Ribosome-binding factor A from Eubacteriales poses a problem of mixed chemistry: a binder must cover aliphatic side chains spread over a helix and nearby loops while accommodating the charged groups around them.

The target sequence is: MMLRSDRVGEEIKKVVADLIQNEIEDPRLPDLTTVTAVEVTRDLSYATIYVSALGNGDQIETTLSVMESAKKFIRYRIGQEIRLRNVPEIRFKYDNSIAEGNRISRIIDEVIAKDKLRRESNDLLNRKSKE

The starting binder, a helical minibinder of 86 residues, is: SQLENLIKQLQKKAKKEDTGFSENQKKEFLKELEKLKKLVKEKKVESPEIIKRIMILLFAAAAAIDAKDPELAFELIDEAIEILNQ

The predicted pose of the binder on its target:
């Protein structure tokens, strides 16, 4: 059984993701800005919207600044698209779990190593990069 | 879903002029992203663990585009597809 706050959180996630994709046109918004989670208090008073974006740490402040500058617009659209008695007060936080430099760097390093092994195998048969 | 939205953003990024992709590489990469998007829809990916693994690969692919390494970007998407076809 899903709590009402969890359902509202999922609805807010959909609305904000759509707004980021289609309506927030601030050129400062980093590539791959995405909503990773929304947490709504049980009394529906507050919603915390977690965002992440492509970068190595220096985009965190810019991402949050763009989202904060659009806060009133976003809250208005939440109220328009979701049937709520009171629209939660919204807050933005950055989700570090995906955009941590160590994690992304490790994955790139692992793929580079795997790609190198793949190339060494392919060199014996035929290089596919010509094709 | 959040994966579908992220894949769309990666498609937009790959279409930009200064990616290091040849026209054929761009076409093939966009095709591979479309394949991944269809898989995400079909599999109805709801596991937080799987979602996070795919998101990390998508972010890494975007970094590979910035590094002008289309082969690496392609391989990262192939890895994401492989996870879903398990």
């Amino acid at each position: 059984m899903m709590l009402r706050s969890d359902r509202v959180g999922e609805e807010i996630k959909k609305v904000v993701a759509d707004l980021i994709q289609n309506e927030i046109e601030d050129p400062r918004l980093p590539d791959l800005t995405t909503v990773t989670a929304v947490e709504v208090t049980r009394d529906l008073s507050y919603a915390t919207i977690y965002v992440s974006a492509l970068g190595n740490g220096d985009q965190i402040e810019t991402t949050l600044s763009v989202m904060e500058s659009a806060k009133k617009f976003i809250r208005y659209r939440i109220g328009q698209e979701i049937r709520l008695r009171n629209v939660p007060e919204i807050r933005f936080k950055y989700d570090n779990s995906i955009a941590e430099g160590n994690r992304i760097s490790r994955i790139i390093d692992e793929v580079i190593a795997k790609d190198k092994l793949r190339r060494e195998s392919n060199d014996l048969l035929n290089r596919k990069s010509k094709e | 879903s959040q994966l579908e939205n992220l894949i769309k953003q990666l498609q937009k990024k790959a279409k930009k002029e200064d990616t290091g992709f040849s026209e054929n590489q761009k076409k093939e990469f966009l095709k591979e992203l479309e394949k991944l998007k269809k898989l995400v829809k079909e599999k109805k990916v709801e596991s937080p663990e799987i979602i996070k693994r795919i998101m990390i690969l998508l972010f890494a692919a975007a970094a590979a585009i910035d590094a002008k390494d289309p082969e690496l970007a392609f391989e990262l998407i192939d890895e994401a597809i492989e996870i879903l076809n398990q």

All structures and outcomes here are computed rather than measured, with each effect taken from a comparison of modelled interfaces.

At the start, binder helix 1 lies against the target loop around D31 and L32. Helix 3 sets F59 among target L32, S52, A53, L54, I98 and I104, and helix 4 reaches target V111. This design is the current lead until a variant outranks it.

The first variant replaces Q to E at position 2, Q to K at position 9 and I to F at position 56, and ranks far worse. Binder Q9 normally rests on target L32 and hydrogen bonds to the backbone of L32 and T33, while the other two positions only graze the target. Lysine may be a poor substitute for that amide, but the complex cannot be modelled reliably enough to tell.

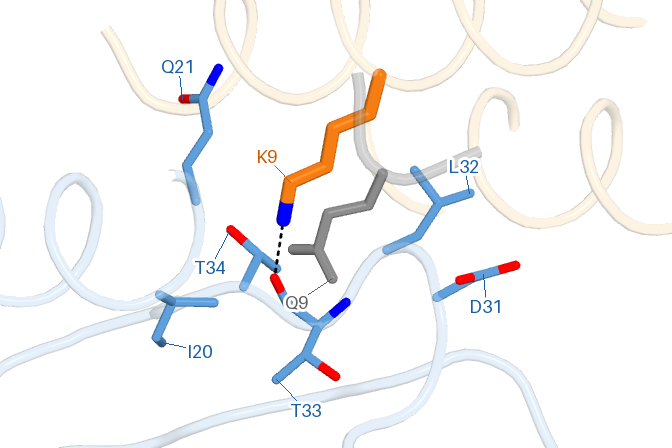
Q to K at position 9 near target L32 and T33, with the old side chain gray, the new one orange and target residues blue. These views use one predicted model apiece and draw its polar contacts as dashes; a bond that most other predictions lack is treated as absent in the text.

With Q to T at position 9 and K to R at position 16, predicted affinity decreases. Again no dependable pose emerges. Arginine could in principle keep the salt bridge from binder position 16 to target D31, whereas threonine is probably too short to reach the backbone as glutamine does.

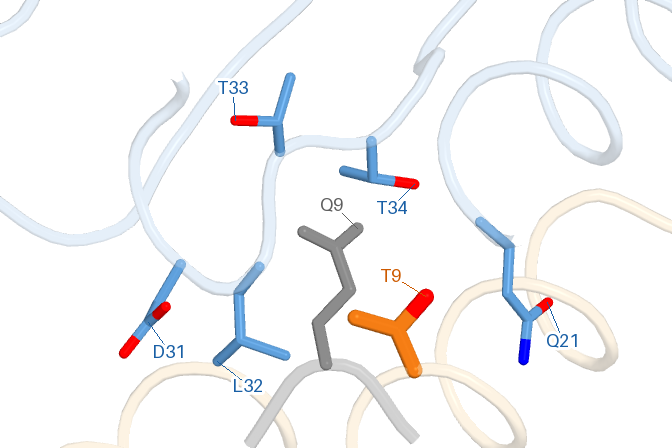
Q to T at position 9 near target L32 and T33.

Combining K to A at position 13, L to Y at position 76 and E to D at position 79 is predicted to weaken binding greatly. Alanine cannot form the salt bridge that binder K13 makes to target D31. In the lead, binder L76 only brushes target I107 and E79 has no stable partner. With the new placement uncertain, the lost charge is only a suspect.

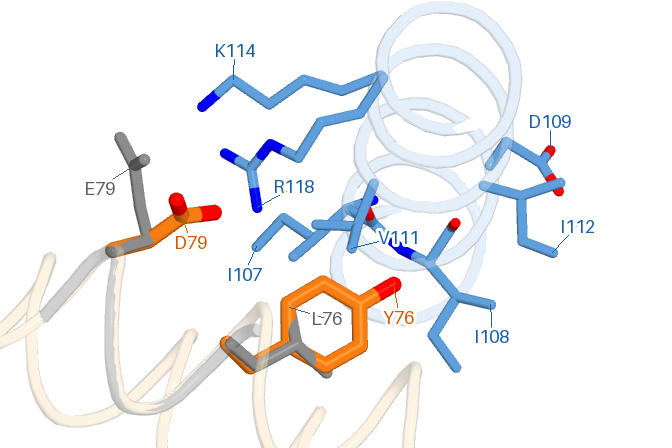
L to Y at position 76 and E to D at position 79, overlaid on the earlier pose near target I107 and V111.

A variant with Q to N at position 2, K to R at position 16 and I to Q at position 56 ranks better and becomes the current lead. Binder N2 remains peripheral and R16 keeps the bridge to target D31. Where isoleucine made only glancing contact, Q56 hydrogen bonds to target N102 and the backbone of I98 and packs against I104. That amide is the likeliest contributor, though it is not tested alone.

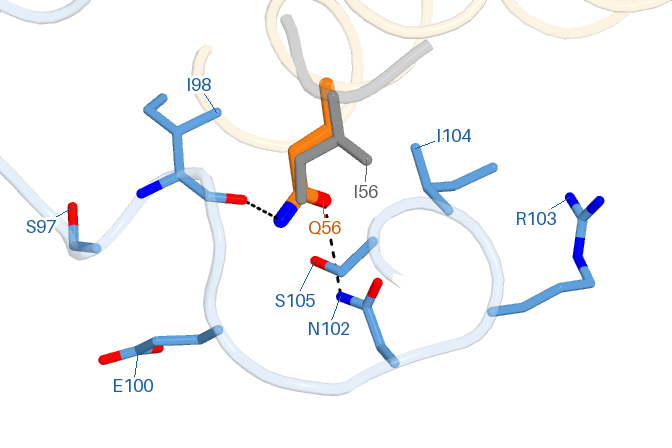
I to Q at position 56 beside target I98, N102 and I104.

Replacing E to K at position 23 and D to L at position 66 gives what is expected to be a weaker binder. Position 23 makes no lasting contact either way. Leucine removes a like-charge approach to target D31 but only skims target D115 and R118, and binder R16 loses its bridge to D31. That loss may outweigh any relief of repulsion.

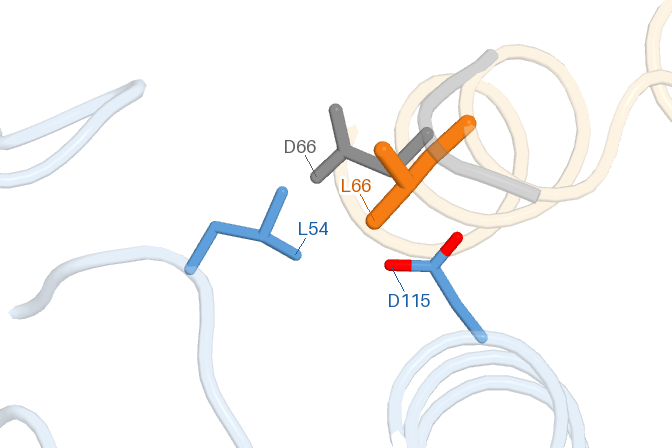
D to L at position 66 with target L54 and D115.

On its own, A to M at position 67 is predicted to strengthen binding, and it is carried forward. The alanine lies at the fringe of target V111, D115 and R118, and the methionine has no persistent contact, so the benefit seems indirect. Elsewhere, binder R53 gains a salt bridge to target E110, Q56 moves from target I104 to I107, and L72 meets target I108.

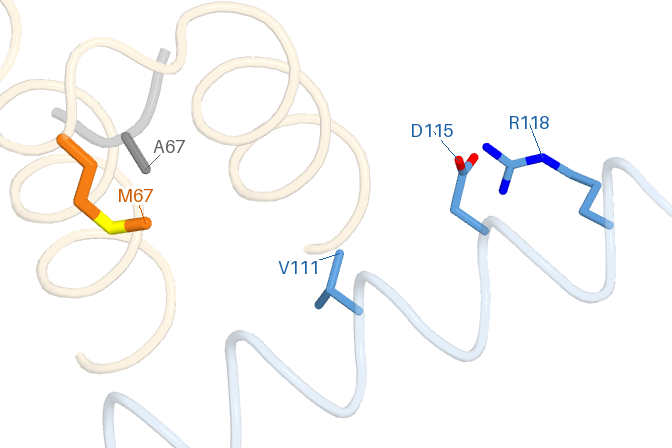
A to M at position 67 near target V111, D115 and R118.

Predicted affinity increases with A to G at position 62 and E to Q at position 82, and both join the current lead. Glycine loosens the packing on target L32 and L54, and glutamine gives up a salt bridge to target K114. These contacts do not explain the gain.

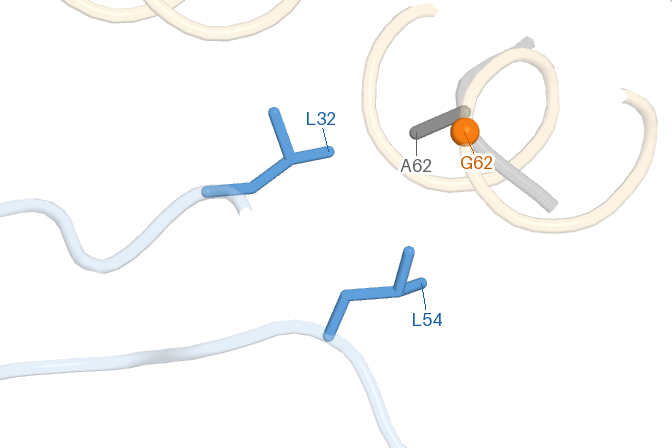
A to G at position 62 beside target L32 and L54.

The next variant carries K to E at position 44, D to L at position 66 and E to K at position 71, and ranks far worse. Positions 44 and 71 stay out of contact, and binder L66 only grazes target D31 and L54. The pose shifts, breaking the bridges from binder R16 to target D31 and from binder R53 to target E110. Both L66 variants lose the R16 bridge, hinting that D66 helps position the arginine.

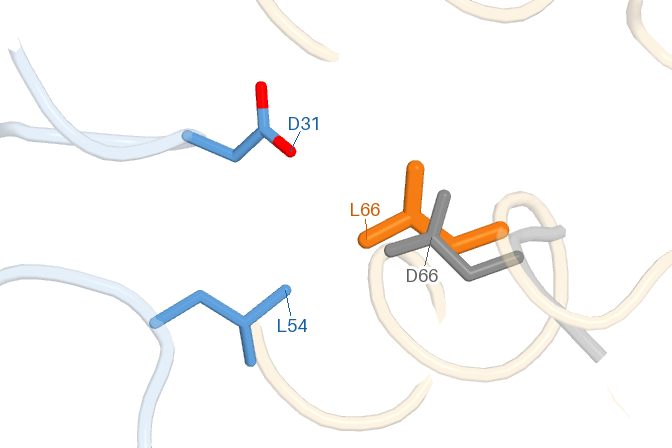
D to L at position 66 near target D31 and L54, with the old binder overlaid on the new pose.

Together, R to E at position 16, A to N at position 60 and Q to F at position 86 sharply decrease predicted affinity. Glutamate turns the attraction to target D31 into a like-charge pairing. Polar N60 loses alanine's packing on target I108, and position 86 remains unengaged. Either of the first two replacements could account for the drop.

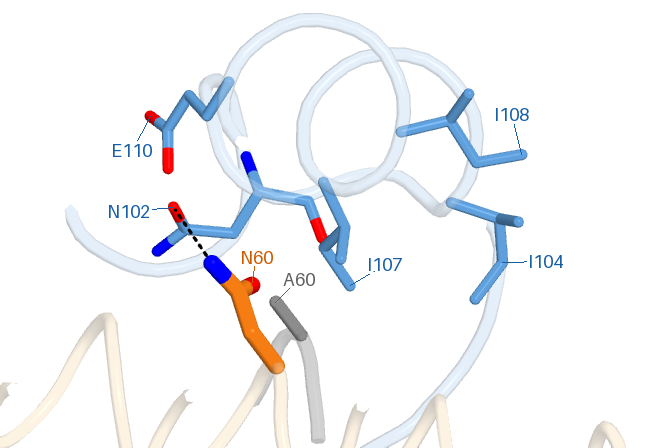
A to N at position 60 near target N102 and I108.

A much weaker binder is expected from L to V at position 58, F to S at position 59 and L to F at position 76. No trustworthy pose results. Serine cannot fill the space that binder F59 occupies between target L32, L54 and I98, a plausible cause. However, the variant also alters L76, which now packs on target I108 and V111, and the marginal L58.

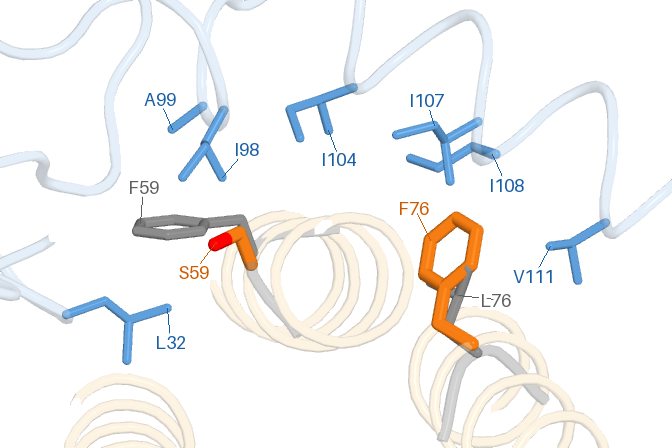
F to S at position 59 and L to F at position 76, overlaid on the earlier pose near target L32, I98, I108 and V111.

With R to Y at position 53, A to L at position 60 and Q to S at position 86, the design ranks worse. Tyrosine trades the bridge to target E110 for packing on target I104, leucine still meets target I108, and position 86 stays free. The pose shifts and binder Q9 loses its bond to the target T33 backbone, so the added bulk may be displacing the binder.

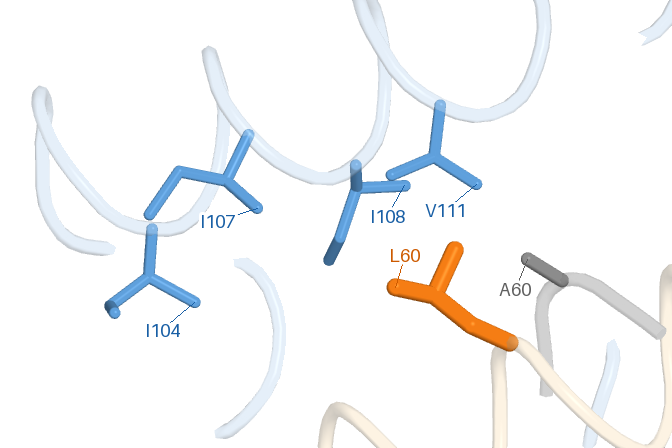
A to L at position 60 among target I104, I107 and I108.

Replacing K to T at position 13, K to Y at position 52 and R to V at position 53 is predicted to weaken binding severely. The new complex is too uncertain to read. Removing the positive charge near target R103 might be expected to help, but the side chains that bridge to target D31 and E110 disappear with it.

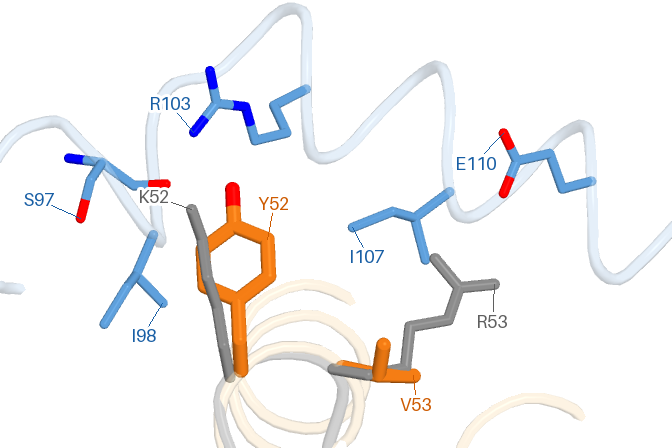
K to Y at position 52 and R to V at position 53, overlaid on the earlier pose near target R103 and E110.

Predicted affinity decreases steeply with R to K at position 16, Q to K at position 56 and E to F at position 79. Binder K16 keeps the bridge to target D31, and K56 still packs on target I98 and I107, though it brings a charge to that nonpolar surface. F79 loses glutamate's packing on target V111 and salt bridge to target K114, the clearest local loss.

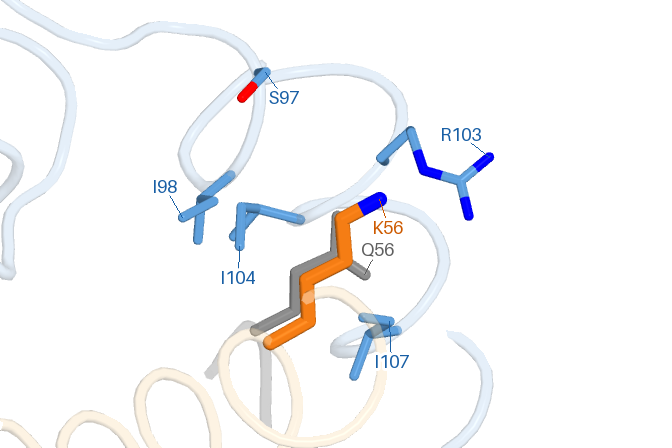
Q to K at position 56 near target I98, R103 and I107.

Pairing Q to K at position 56 with F to L at position 59 also ranks far worse. Lysine retains target I107 but leaves I98. Leucine holds target L32 and L54 but no longer reaches S52, A53, I98 or A99. The broad aromatic ring seems better suited to spanning this patch, although the lysine may share responsibility.

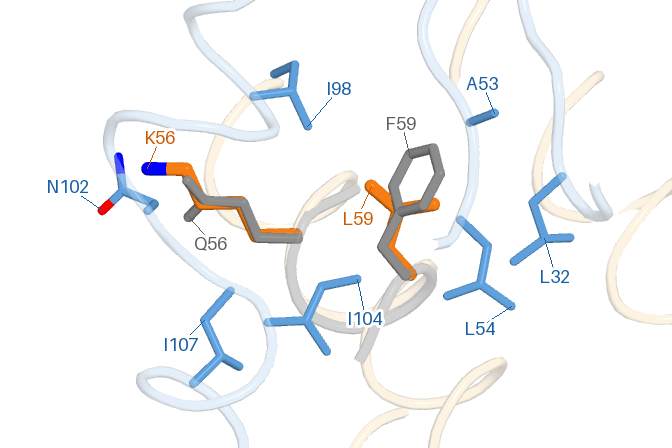
F to L at position 59 and Q to K at position 56 among target L32, L54, I98 and I107.

The single replacement L to A at position 76 is expected to give a far weaker binder. Leucine packs against target I108 and V111, and alanine reaches neither. Binder E79 also loses its packing on target V111 and K114, suggesting that L76 seats helix 4 against the target helix.

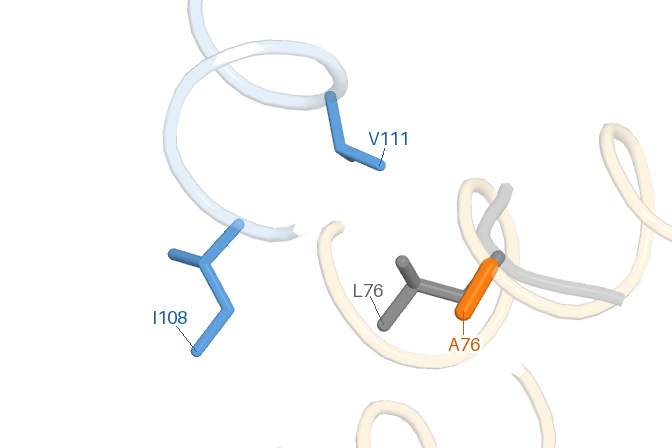
L to A at position 76 facing target I108 and V111.

A variant with K to E at position 8, L to Y at position 57 and L to I at position 58 ranks better and takes over as the current lead. Binder E8 turns a faint contact with target Q21 into a hydrogen bond. Y57 keeps the packing on target I107, and I58 stays at the edge of target L32. Binder Q56 regains target I104, while the R53 bridge to target E110 disappears and so appears dispensable. No replacement can be credited separately.

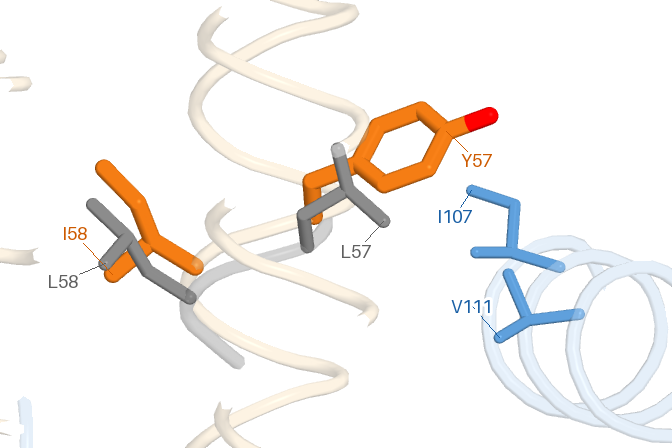
L to Y at position 57 and L to I at position 58 near target I107 and V111.

Binding is predicted to weaken greatly with L to Y at position 10 and L to V at position 72. In the lead, binder L10 touches target L32, and L72 covers target V111 and I112. Tyrosine may crowd the first site and valine may underfill the second, but there is no reliable pose to confirm either.

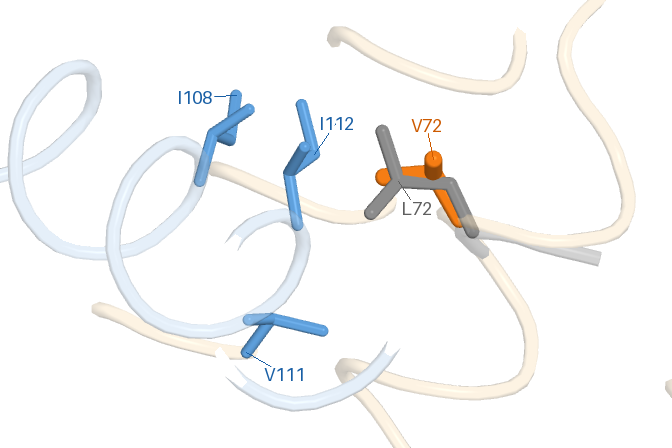
L to V at position 72, overlaid on the earlier pose near target V111 and I112.

Replacing R to M at position 16, A to V at position 63 and D to Q at position 66 markedly decreases predicted affinity. Binder V63 gains packing on target I108, and Q66 exchanges the like-charge approach to target D31 for packing on L54. Methionine, however, forfeits the salt bridge to D31, which these nonpolar gains apparently cannot offset.

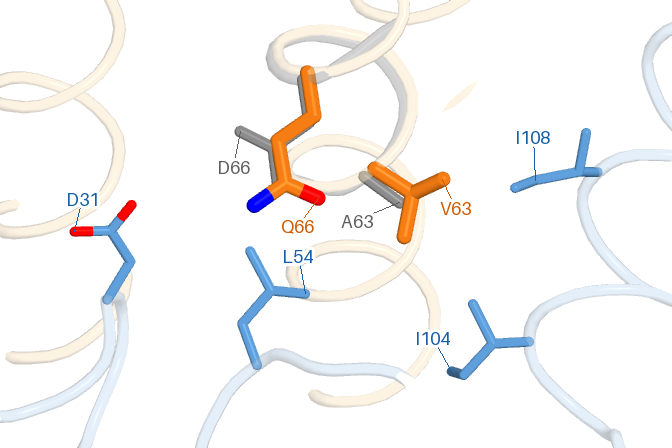
A to V at position 63 and D to Q at position 66 near target D31, L54 and I108.

The best design overall is the current lead, which has a confidently modelled interface and ranks far better than the start. It carries the replacements that introduce N2, E8, R16, Q56, Y57, I58, G62, M67 and Q82.

Its sequence is: SNLENLIEQLQKKAKREDTGFSENQKKEFLKELEKLKKLVKEKKVESPEIIKRIMQYIFAAGAAIDMKDPELAFELIDEAIQILNQ

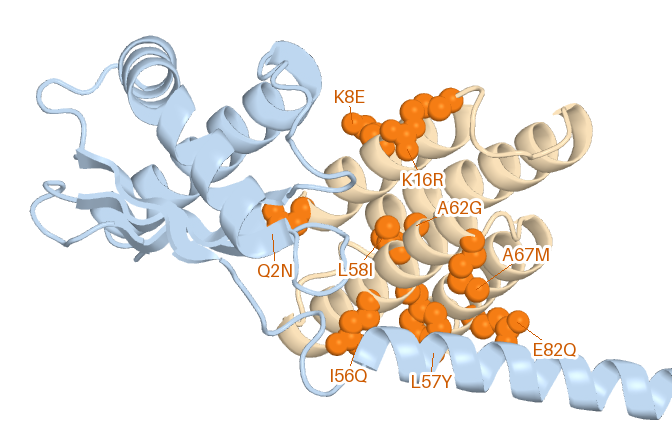
The whole final complex, with the target pale blue, the binder pale orange and side chains that differ from the start as orange spheres.

For this target, the predictions favor a nonpolar centre with specific polar contacts around it. Binder F59 supplies an aromatic ring across target L32, L54 and I98, while L72 and L76 supply long aliphatic side chains against target I108, V111 and I112. Position 76 is the only one of these tested alone. Positive charges at binder positions 13 and 16 suit target D31, and E79 suits target K114. Glutamines at binder positions 9 and 56 bond to exposed target backbone, and E8 bonds to target Q21.

The predictions argue against shrinking the nonpolar anchors, removing the positive charges facing target D31, placing lysine at binder position 56 or enlarging binder A60, although most of this evidence comes from combined replacements. Binder D66 looks like a charge clash worth removing, yet every variant that replaces it ranks worse.